# An antibody Fv against a phage late-transcription coactivator

The surface our binder covers is mostly helical, with loop residues at its edges, and it mixes hydrophobic side chains with charged and polar ones. It belongs to a phage late-transcription coactivator.

Here is the target sequence: MEGKMFKNTNEFSLFIESLVVEKRISHMDAVLLYCEQNFIDPEDISGMINKNLKQKIERDMIELNYLPKKGTLDI

And here is the starting Fv: VH: EVQLQQSGPELEKPGASVKISCMASGYTFTLYNMNWVKQSNGKSLEWIGNIFPFVEDTRYNQKFKDKATLTVDKSSSTAYMQLKSLTSEDSAVYYCARQGFGIGSPEALDYWGQGTSVTVSS VL: DIVMTQSPATLSVTPGDRVSLSCRASQSIGNKLHWYQQKSHESPRLLIKYASSSGIPSRFSGSGSGSDFTLSINSVEPEDVGVYYCQNGYSRHLTFGSGTKLEIK

Structure prediction before any mutation:
């Protein structure tokens, strides 16, 4: 297994929060930007996402797609 | 208003060590990789390595792995590069340069420090 | 390591000329190629990112993808004198070309 850049999901969440503030983007978009910039398939990122970050991403998805859901990040 | 301010010129003797600083302002220091680049003879550019300040993870060009040590001080938003066992081959201008997105990414080096001249006397 | 080969090494031109600077990567790097300008006694400056964009000023533009890239200057001005470097943005080991020096005749 390759070494992880982040020690745990909480550290990753802190990084994502900082990115949200810096770039003025949603939590969902921040995670997608991270995936894009690191050549990570978004399907594979769920193991890095803690509960609080997941809730914020889910809120972002609901705001974009009230009903029905489509094109959502699978976490 | 992103600025990278490097420490001043160094004149050293062979065998000595030098530590160059790069103080960042105008952005969130921890979110962007800080890279170090050597310019020899006013011409060739060689990547030395980078550090991601958020987790302090470093990556080195194998050529410089035993020559350079990269560190940061998050509280002062300052990156450092130490060069050890100096020889005349280490005489060059050294730049710090920010990578536009702050983790091992393909982003460009969007802001550069003014350079620090290191001269190793014979 | 991805080797970046620039040509020509030196390009002597007259103001107003349209010029092209070549950069070739030793393997495909997609569009992950960046260009820098370095004027005399200055640090390098990012000019073009991701191969094909307009630079600042807009007379600079980039083109190409894969392994062959071109930096174009539509109408050279005296202030454009300097060295132009391409940089591999594909691998985590950054590599630069040897540079093309642009001179005014």
């Amino acid at each position: 297994m390759e070494g992880k850049m982040f020690k745990n999901t909480n550290e990753f969440s802190l990084f994502i929060e900082s990115l949200v503030v810096e770039k003025r983007i949603s939590h969902m978009d921040a995670v997608l930007l991270y995936c894009e910039q690191n050549f990570i398939d978004p399907e594979d990122i769920s193991g890095m996402i803690n509960k609080n970050l997941k809730q914020k991403i889910e809120r972002d998805m609901i705001e974009l797609n009230y009903l029905p859901k489509k094109g959502t990040l699978d976490i | 208003e992103v600025q990278l301010q490097q420490s001043g010129p160094e004149l050293e003797k062979p065998g000595a060590s030098v530590k160059i600083s790069c103080m960042a302002s105008g952005y969130t220091f921890t979110l962007y990789n800080m890279n170090w680049v050597k310019q020899s003879n006013g011409k060739s550019l060689e990547w030395i390595g980078n550090i991601f300040p958020f987790v302090e993870d470093t990556r080195y060009n194998q050529k410089f792995k035993d020559k350079a040590t990269l560190t940061v001080d998050k509280s002062s938003s300052t990156a450092y590069m130490q060069l050890k066992s100096l020889t005349s081959e280490d005489s060059a201008v050294y730049y710090c340069a920010r990578q536009g997105f702050g983790i091992g990414s393909p982003e460009a080096l969007d802001y550069w420090g003014q350079g620090t001249s290191v001269t190793v006397s014979s | 390591d991805i080797v970046m080969t620039q040509s020509p090494a030196t390009l002597s031109v007259t103001p107003g000329d349209r010029v092209s600077l070549s950069c070739r990567a030793s393997q495909s790097i997609g569009n992950k190629l960046h260009w820098y300008q370095q004027k005399s006694h200055e640090s390098p400056r990012l000019l073009i990112k991701y191969a094909s964009s307009s630079g600042i000023p807009s007379r600079f533009s980039g083109s190409g993808s894969g392994s062959d890239f071109t930096l174009s200057i539509n109408s050279v001005e005296p202030e454009d004198v300097g060295v132009y470097y391409c940089q591999n943005g594909y691998s985590r080991h950054l590599t630069f070309g040897s540079g093309t020096k642009l001179e005014i005749k």

Every structure and every change in binding you will meet is a computed prediction, not a measurement. Numbering runs sequentially along each chain, without an antibody scheme, and each step starts from the running best.

## Heavy-chain p.Phe54Gly/p.Gly104Ser

For variant p.Phe54Gly/p.Gly104Ser, predicted affinity falls far below the starting design's. Heavy-chain Phe54, in CDR-H2, rests against target Phe6, Leu14 and Phe15, while heavy-chain Gly104, in CDR-H3, only grazes target Gln37 and Asn38. The variant has no reliable pose, so we cannot trace either substitution's effect.

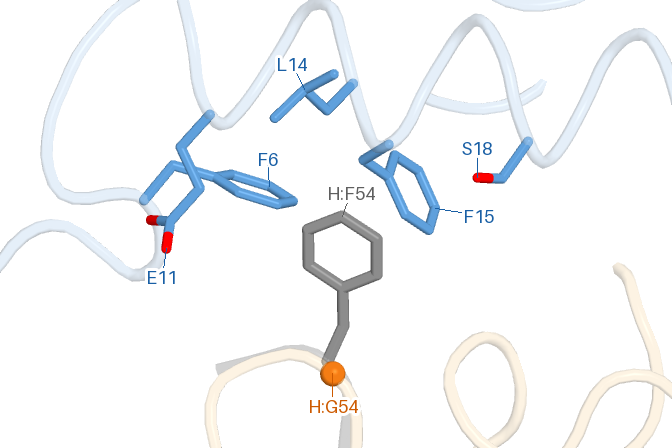
Heavy-chain p.Phe54Gly is overlaid on the earlier pose, old side chain gray and new residue orange, with target Phe6, Leu14 and Phe15 in blue. Only one of the repeated predictions is pictured each time, with dashes for its possible hydrogen bonds; the discussion ignores those that don't recur across predictions.

## Heavy-chain p.Phe54Ser

Introducing p.Phe54Ser is predicted to lower binding sharply. Again no dependable pose emerges, and this time position 54 alone is responsible. Presumably neither serine nor glycine can cover the hydrophobic patch as the ring does. We keep the starting design.

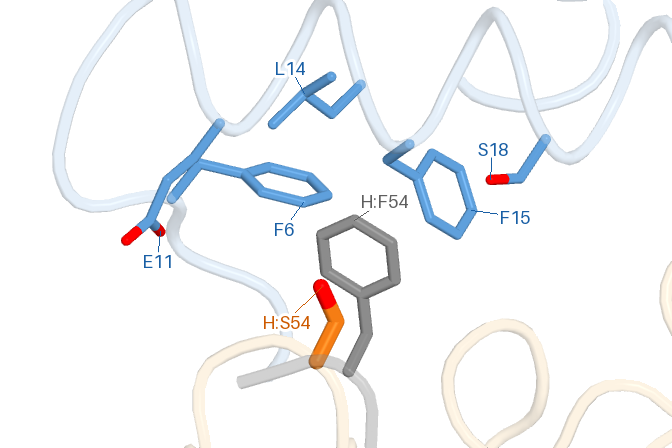
Heavy-chain p.Phe54Ser appears with target Phe6, Leu14 and Phe15.

## Heavy-chain p.Phe101Leu/p.Gly102Glu

Benchmarked against the running best, p.Phe101Leu/p.Gly102Glu ranks far higher for predicted binding. In CDR-H3, Phe101 lies against target Phe15, Leu19, Leu33 and Gln37. Its replacement meets target Leu19 and Lys23, making a backbone hydrogen bond to the lysine. Heavy-chain Glu102 adds a backbone bond to target Gln37, where glycine has no stable contact.

Elsewhere, heavy-chain Asp57 engages target Gly3 and Lys4, while heavy-chain Pro106 loses its packing on target Phe39. The interface seems to resettle, and we cannot divide the credit. Both substitutions go forward.

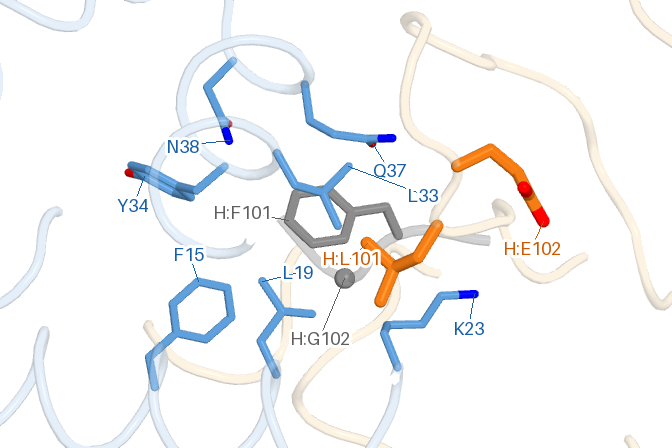
Heavy-chain p.Phe101Leu/p.Gly102Glu is shown with target Phe15, Leu19, Lys23, Leu33 and Gln37.

## Heavy-chain p.Glu107Asn

In the p.Glu107Asn variant, the modelled interaction is strengthened. By now this CDR-H3 glutamate merely brushes target Gln37 and Phe39, whereas asparagine packs against Phe39. A shorter, neutral side chain probably sits more comfortably beside that ring. We keep it.

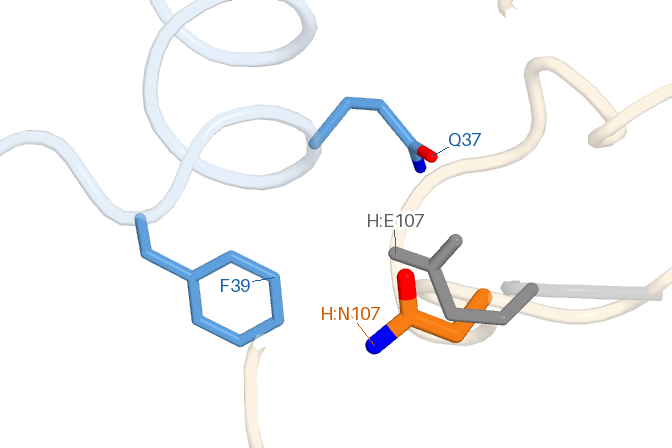
Heavy-chain p.Glu107Asn appears beside target Gln37 and Phe39.

## Heavy-chain p.Tyr27Met/p.Pro106Arg

The binder bearing p.Tyr27Met/p.Pro106Arg is expected to stick about as well as the running best. In CDR-H1, methionine gives up tyrosine's faint contact with target Glu22. In CDR-H3, arginine turns proline's light touch on target Gln37 and Phe39 into packing. That brings no net gain, and neither is kept.

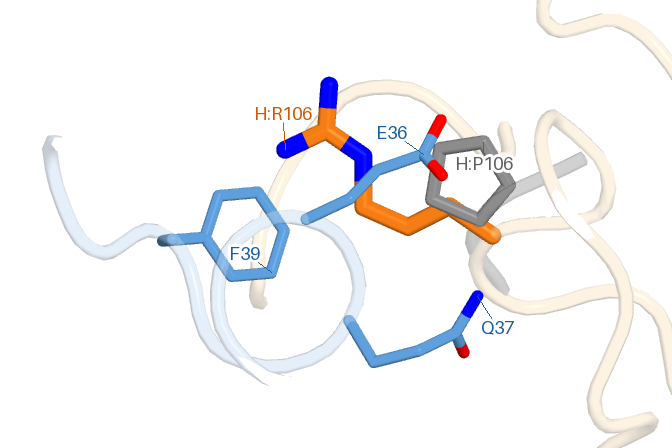
Heavy-chain p.Pro106Arg is drawn with target Glu36, Gln37 and Phe39.

## Heavy-chain p.Gly100Leu/p.Ser105Val

For variant p.Gly100Leu/p.Ser105Val, predicted affinity increases. Heavy-chain Leu100 makes a backbone hydrogen bond to target Gln37, which glycine only skims. Heavy-chain Val105, like serine, hardly reaches target Glu36 and Gln37, and light-chain Arg92 loses its bond to the target Asn38 backbone. Bulkier residues may steady CDR-H3, though the contacts leave this uncertain. The pair joins the running best.

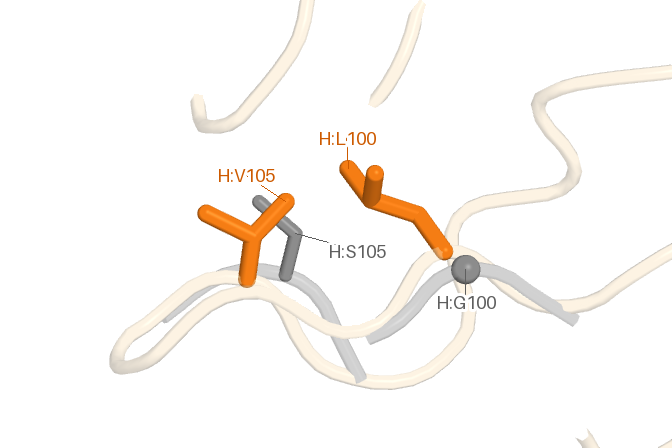
Heavy-chain p.Gly100Leu/p.Ser105Val is shown, with no target residue near enough to draw.

## Heavy-chain p.Arg59His and light-chain p.Gly89Leu

Introducing heavy-chain p.Arg59His with light-chain p.Gly89Leu leaves predicted binding about intact. In CDR-H2, histidine drops arginine's glancing contacts with target Gln37, Asn38 and Phe39. In CDR-L3, leucine stays as marginal to target Phe39 as glycine. Light-chain Arg92 regains its bond to target Asn38 as heavy-chain Leu100 loses its bond to target Gln37, perhaps an even trade. We keep neither.

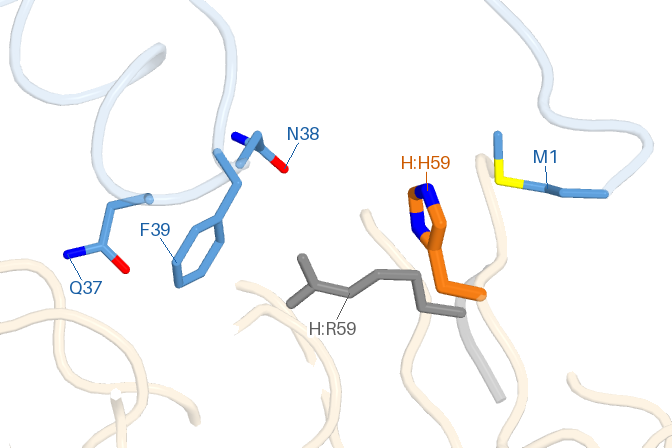
Heavy-chain p.Arg59His appears with target Gln37, Asn38 and Phe39.

## Heavy-chain p.Leu31Ile/p.Tyr32Leu

Benchmarked against the running best, p.Leu31Ile/p.Tyr32Leu ranks far lower for predicted binding. In CDR-H1, Ile31 still packs against target Phe15 and Glu22, exchanging Ser18 for Leu19. Heavy-chain Tyr32 both leans on and hydrogen-bonds to target Glu22, but leucine, lacking the hydroxyl and the reach, does neither. That loss is the likelier cause, although this pair cannot prove it. Both are discarded.

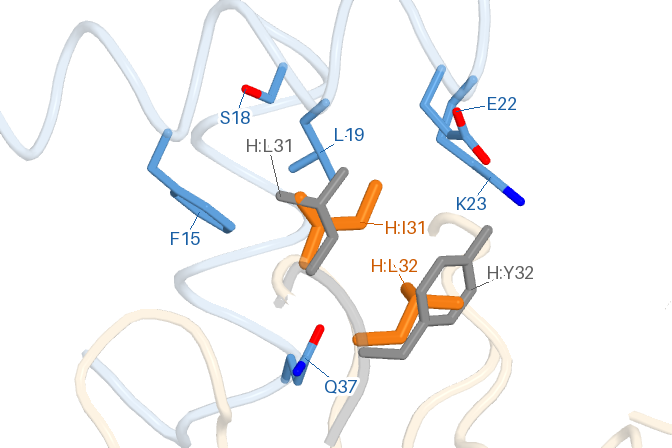
Heavy-chain p.Leu31Ile/p.Tyr32Leu is shown with target Phe15, Ser18, Leu19 and Glu22.

## Heavy-chain p.Ile103Leu and light-chain p.Tyr90Phe

With heavy-chain p.Ile103Leu and light-chain p.Tyr90Phe, the modelled interaction is roughly preserved. The CDR-H3 leucine retains isoleucine's packing against target Asp29 and Leu33 and adds Leu32, so either aliphatic shape seems to fit. Light-chain position 90 just grazes target Phe39, with or without its hydroxyl. The running best stands.

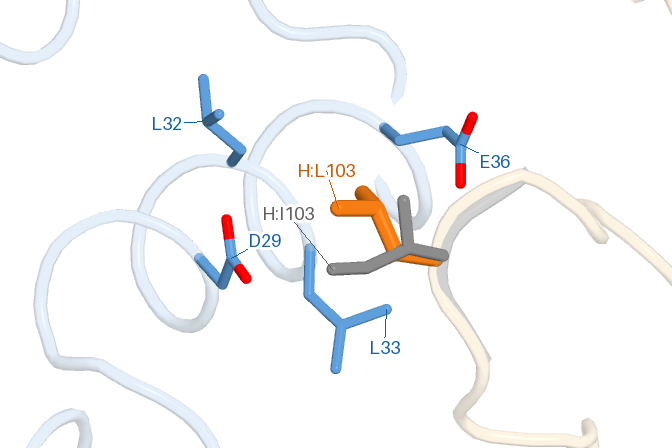
Heavy-chain p.Ile103Leu appears with target Asp29, Leu32 and Leu33.

## Heavy-chain p.Leu31Pro

The binder bearing p.Leu31Pro is expected to stick less well than the running best. Leucine fits against target Phe15, Ser18 and Glu22, while proline only skims Phe15, Ser18 and Leu19. Its compact ring probably cannot reach far enough, and may also constrain CDR-H1. Leucine stays.

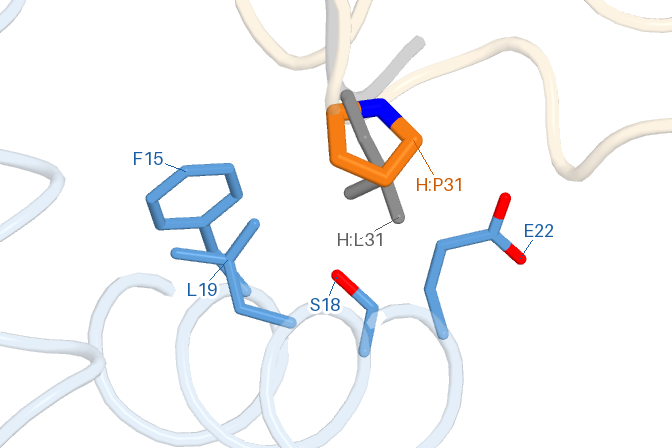
Heavy-chain p.Leu31Pro is drawn with target Phe15, Ser18, Leu19 and Glu22.

## Heavy-chain p.Gly104Asp

For variant p.Gly104Asp, predicted affinity about matches the running best. Glycine's backbone hydrogen bond to target Glu36 survives, as a main-chain bond can when the side chain changes. Aspartate brings a like charge close to that glutamate, with no evident net cost. We retain glycine.

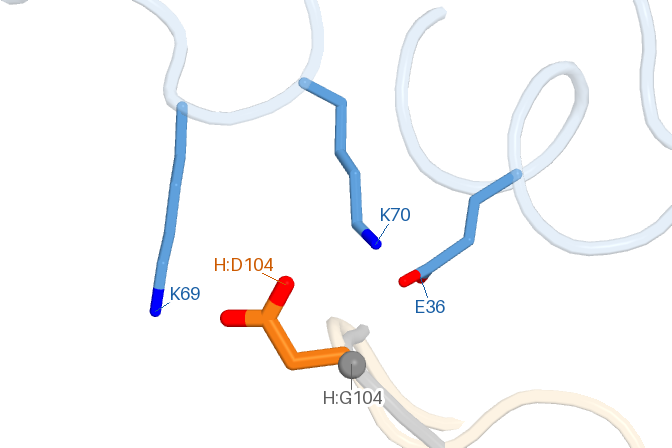
Heavy-chain p.Gly104Asp appears with target Glu36, Lys69 and Lys70.

## Heavy-chain p.Phe52Leu/p.Asp57Glu

Introducing p.Phe52Leu/p.Asp57Glu leaves predicted binding essentially intact. In CDR-H2, Leu52 keeps target Phe15 but loses phenylalanine's contacts with Phe6 and Tyr34. Heavy-chain Glu57 packs against target Met5, abandoning aspartate's bonds to the target Gly3 and Lys4 backbone. Gains elsewhere may compensate: light-chain Lys32 forms a salt bridge with target Glu36, and heavy-chain Glu102 recovers its backbone bond to target Gln37. Neither substitution goes forward.

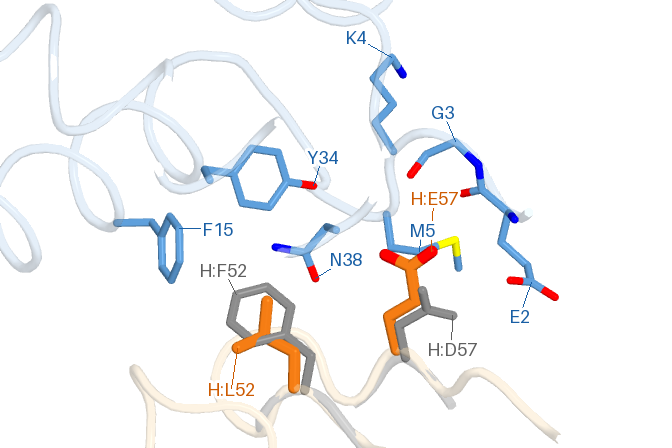
Heavy-chain p.Phe52Leu/p.Asp57Glu is shown with target Gly3, Lys4, Met5, Phe15 and Tyr34.

## Heavy-chain p.Thr28Asp/p.Tyr32Leu

Benchmarked against the running best, p.Thr28Asp/p.Tyr32Leu ranks far lower for predicted binding. In CDR-H1, threonine's hydrogen bond to target Glu22 gives way to a backbone bond from aspartate, itself an acid. Heavy-chain Leu32 again loses hold of that glutamate, and heavy-chain Leu100 loses its bond to target Gln37. Two large drops now share p.Tyr32Leu, which implicates the tyrosine without isolating it. We discard the pair.

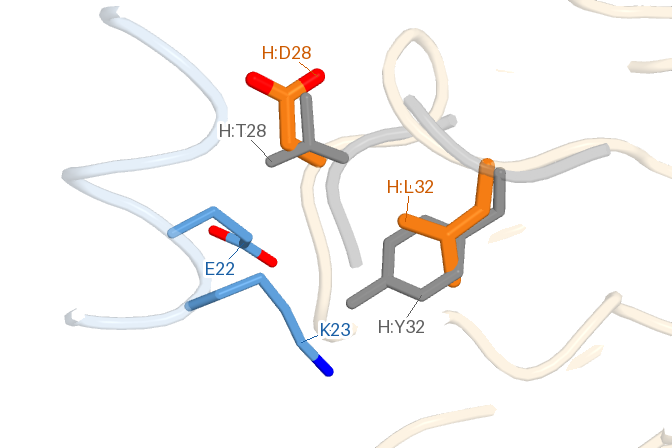
Heavy-chain p.Thr28Asp/p.Tyr32Leu appears with target Glu22 and Lys23.

## Heavy-chain p.Leu101Ile/p.Pro106Tyr

In the p.Leu101Ile/p.Pro106Tyr variant, the modelled interaction is weakened. Heavy-chain Ile101 keeps target Lys23 and Leu33 but swaps Gln37 for Leu19. Heavy-chain Tyr106 adds target Phe39 to proline's contact with Glu36. Meanwhile, heavy-chain Gln99 and Leu100 lose their bonds to target Gln37, and heavy-chain Ile103 slips off target Asp29. Either substitution might be displacing CDR-H3, and neither is kept.

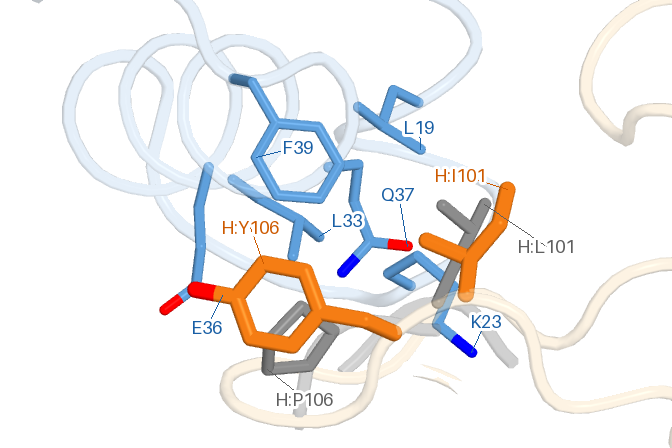
Heavy-chain p.Leu101Ile/p.Pro106Tyr is drawn with target Leu19, Lys23, Leu33, Glu36, Gln37 and Phe39.

## Light-chain p.Ser91Thr

The binder bearing p.Ser91Thr is expected to stick about as well as the running best. Both residues sit in CDR-L3 at the fringe of target Phe39, so the extra methyl apparently finds little to touch. Serine stays.

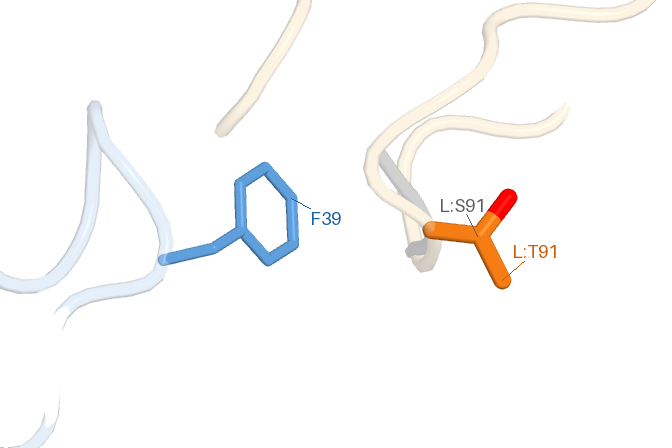
Light-chain p.Ser91Thr appears beside target Phe39.

## What this target wants

The best design overall carries heavy-chain p.Gly100Leu/p.Phe101Leu/p.Gly102Glu/p.Ser105Val/p.Glu107Asn, all in CDR-H3. Its predicted binding is far better than the start's, and its interface is modelled with confidence.

Here is its sequence: VH: EVQLQQSGPELEKPGASVKISCMASGYTFTLYNMNWVKQSNGKSLEWIGNIFPFVEDTRYNQKFKDKATLTVDKSSSTAYMQLKSLTSEDSAVYYCARQLLEIGVPNALDYWGQGTSVTVSS VL: DIVMTQSPATLSVTPGDRVSLSCRASQSIGNKLHWYQQKSHESPRLLIKYASSSGIPSRFSGSGSGSDFTLSINSVEPEDVGVYYCQNGYSRHLTFGSGTKLEIK

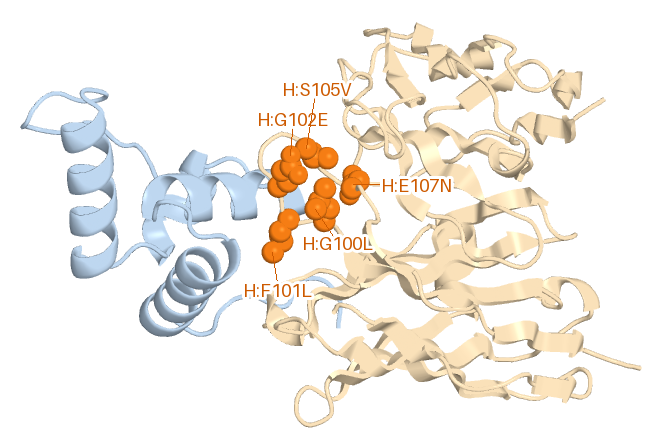
The final complex shows the target in pale blue, the binder in pale orange and the substituted side chains as orange spheres.

The predictions favor a heavy chain that does most of the work. They favor a large hydrophobic side chain, here phenylalanine, at heavy-chain 54 over target Phe6, Leu14 and Phe15, with leucine at heavy-chain 31 alongside. Target Glu22 appears to want hydrogen-bond donors, supplied by heavy-chain Thr28 and Tyr32.

In CDR-H3, they favor aliphatic packing from Leu101 and Ile103 around target Leu33, and neutral Asn107 against target Phe39. Hydrogen bonds, mostly through the backbone, tie this loop to target Lys23, Glu36 and Gln37. Heavy-chain Leu100 with Val105, and Leu101 with Glu102, are supported only as pairs.

The predictions argue against small residues at heavy-chain 54, proline at 31, combinations that remove Tyr32, and Ile101 together with Tyr106. The light-chain substitutions tried near target Phe39 offer no predicted gain.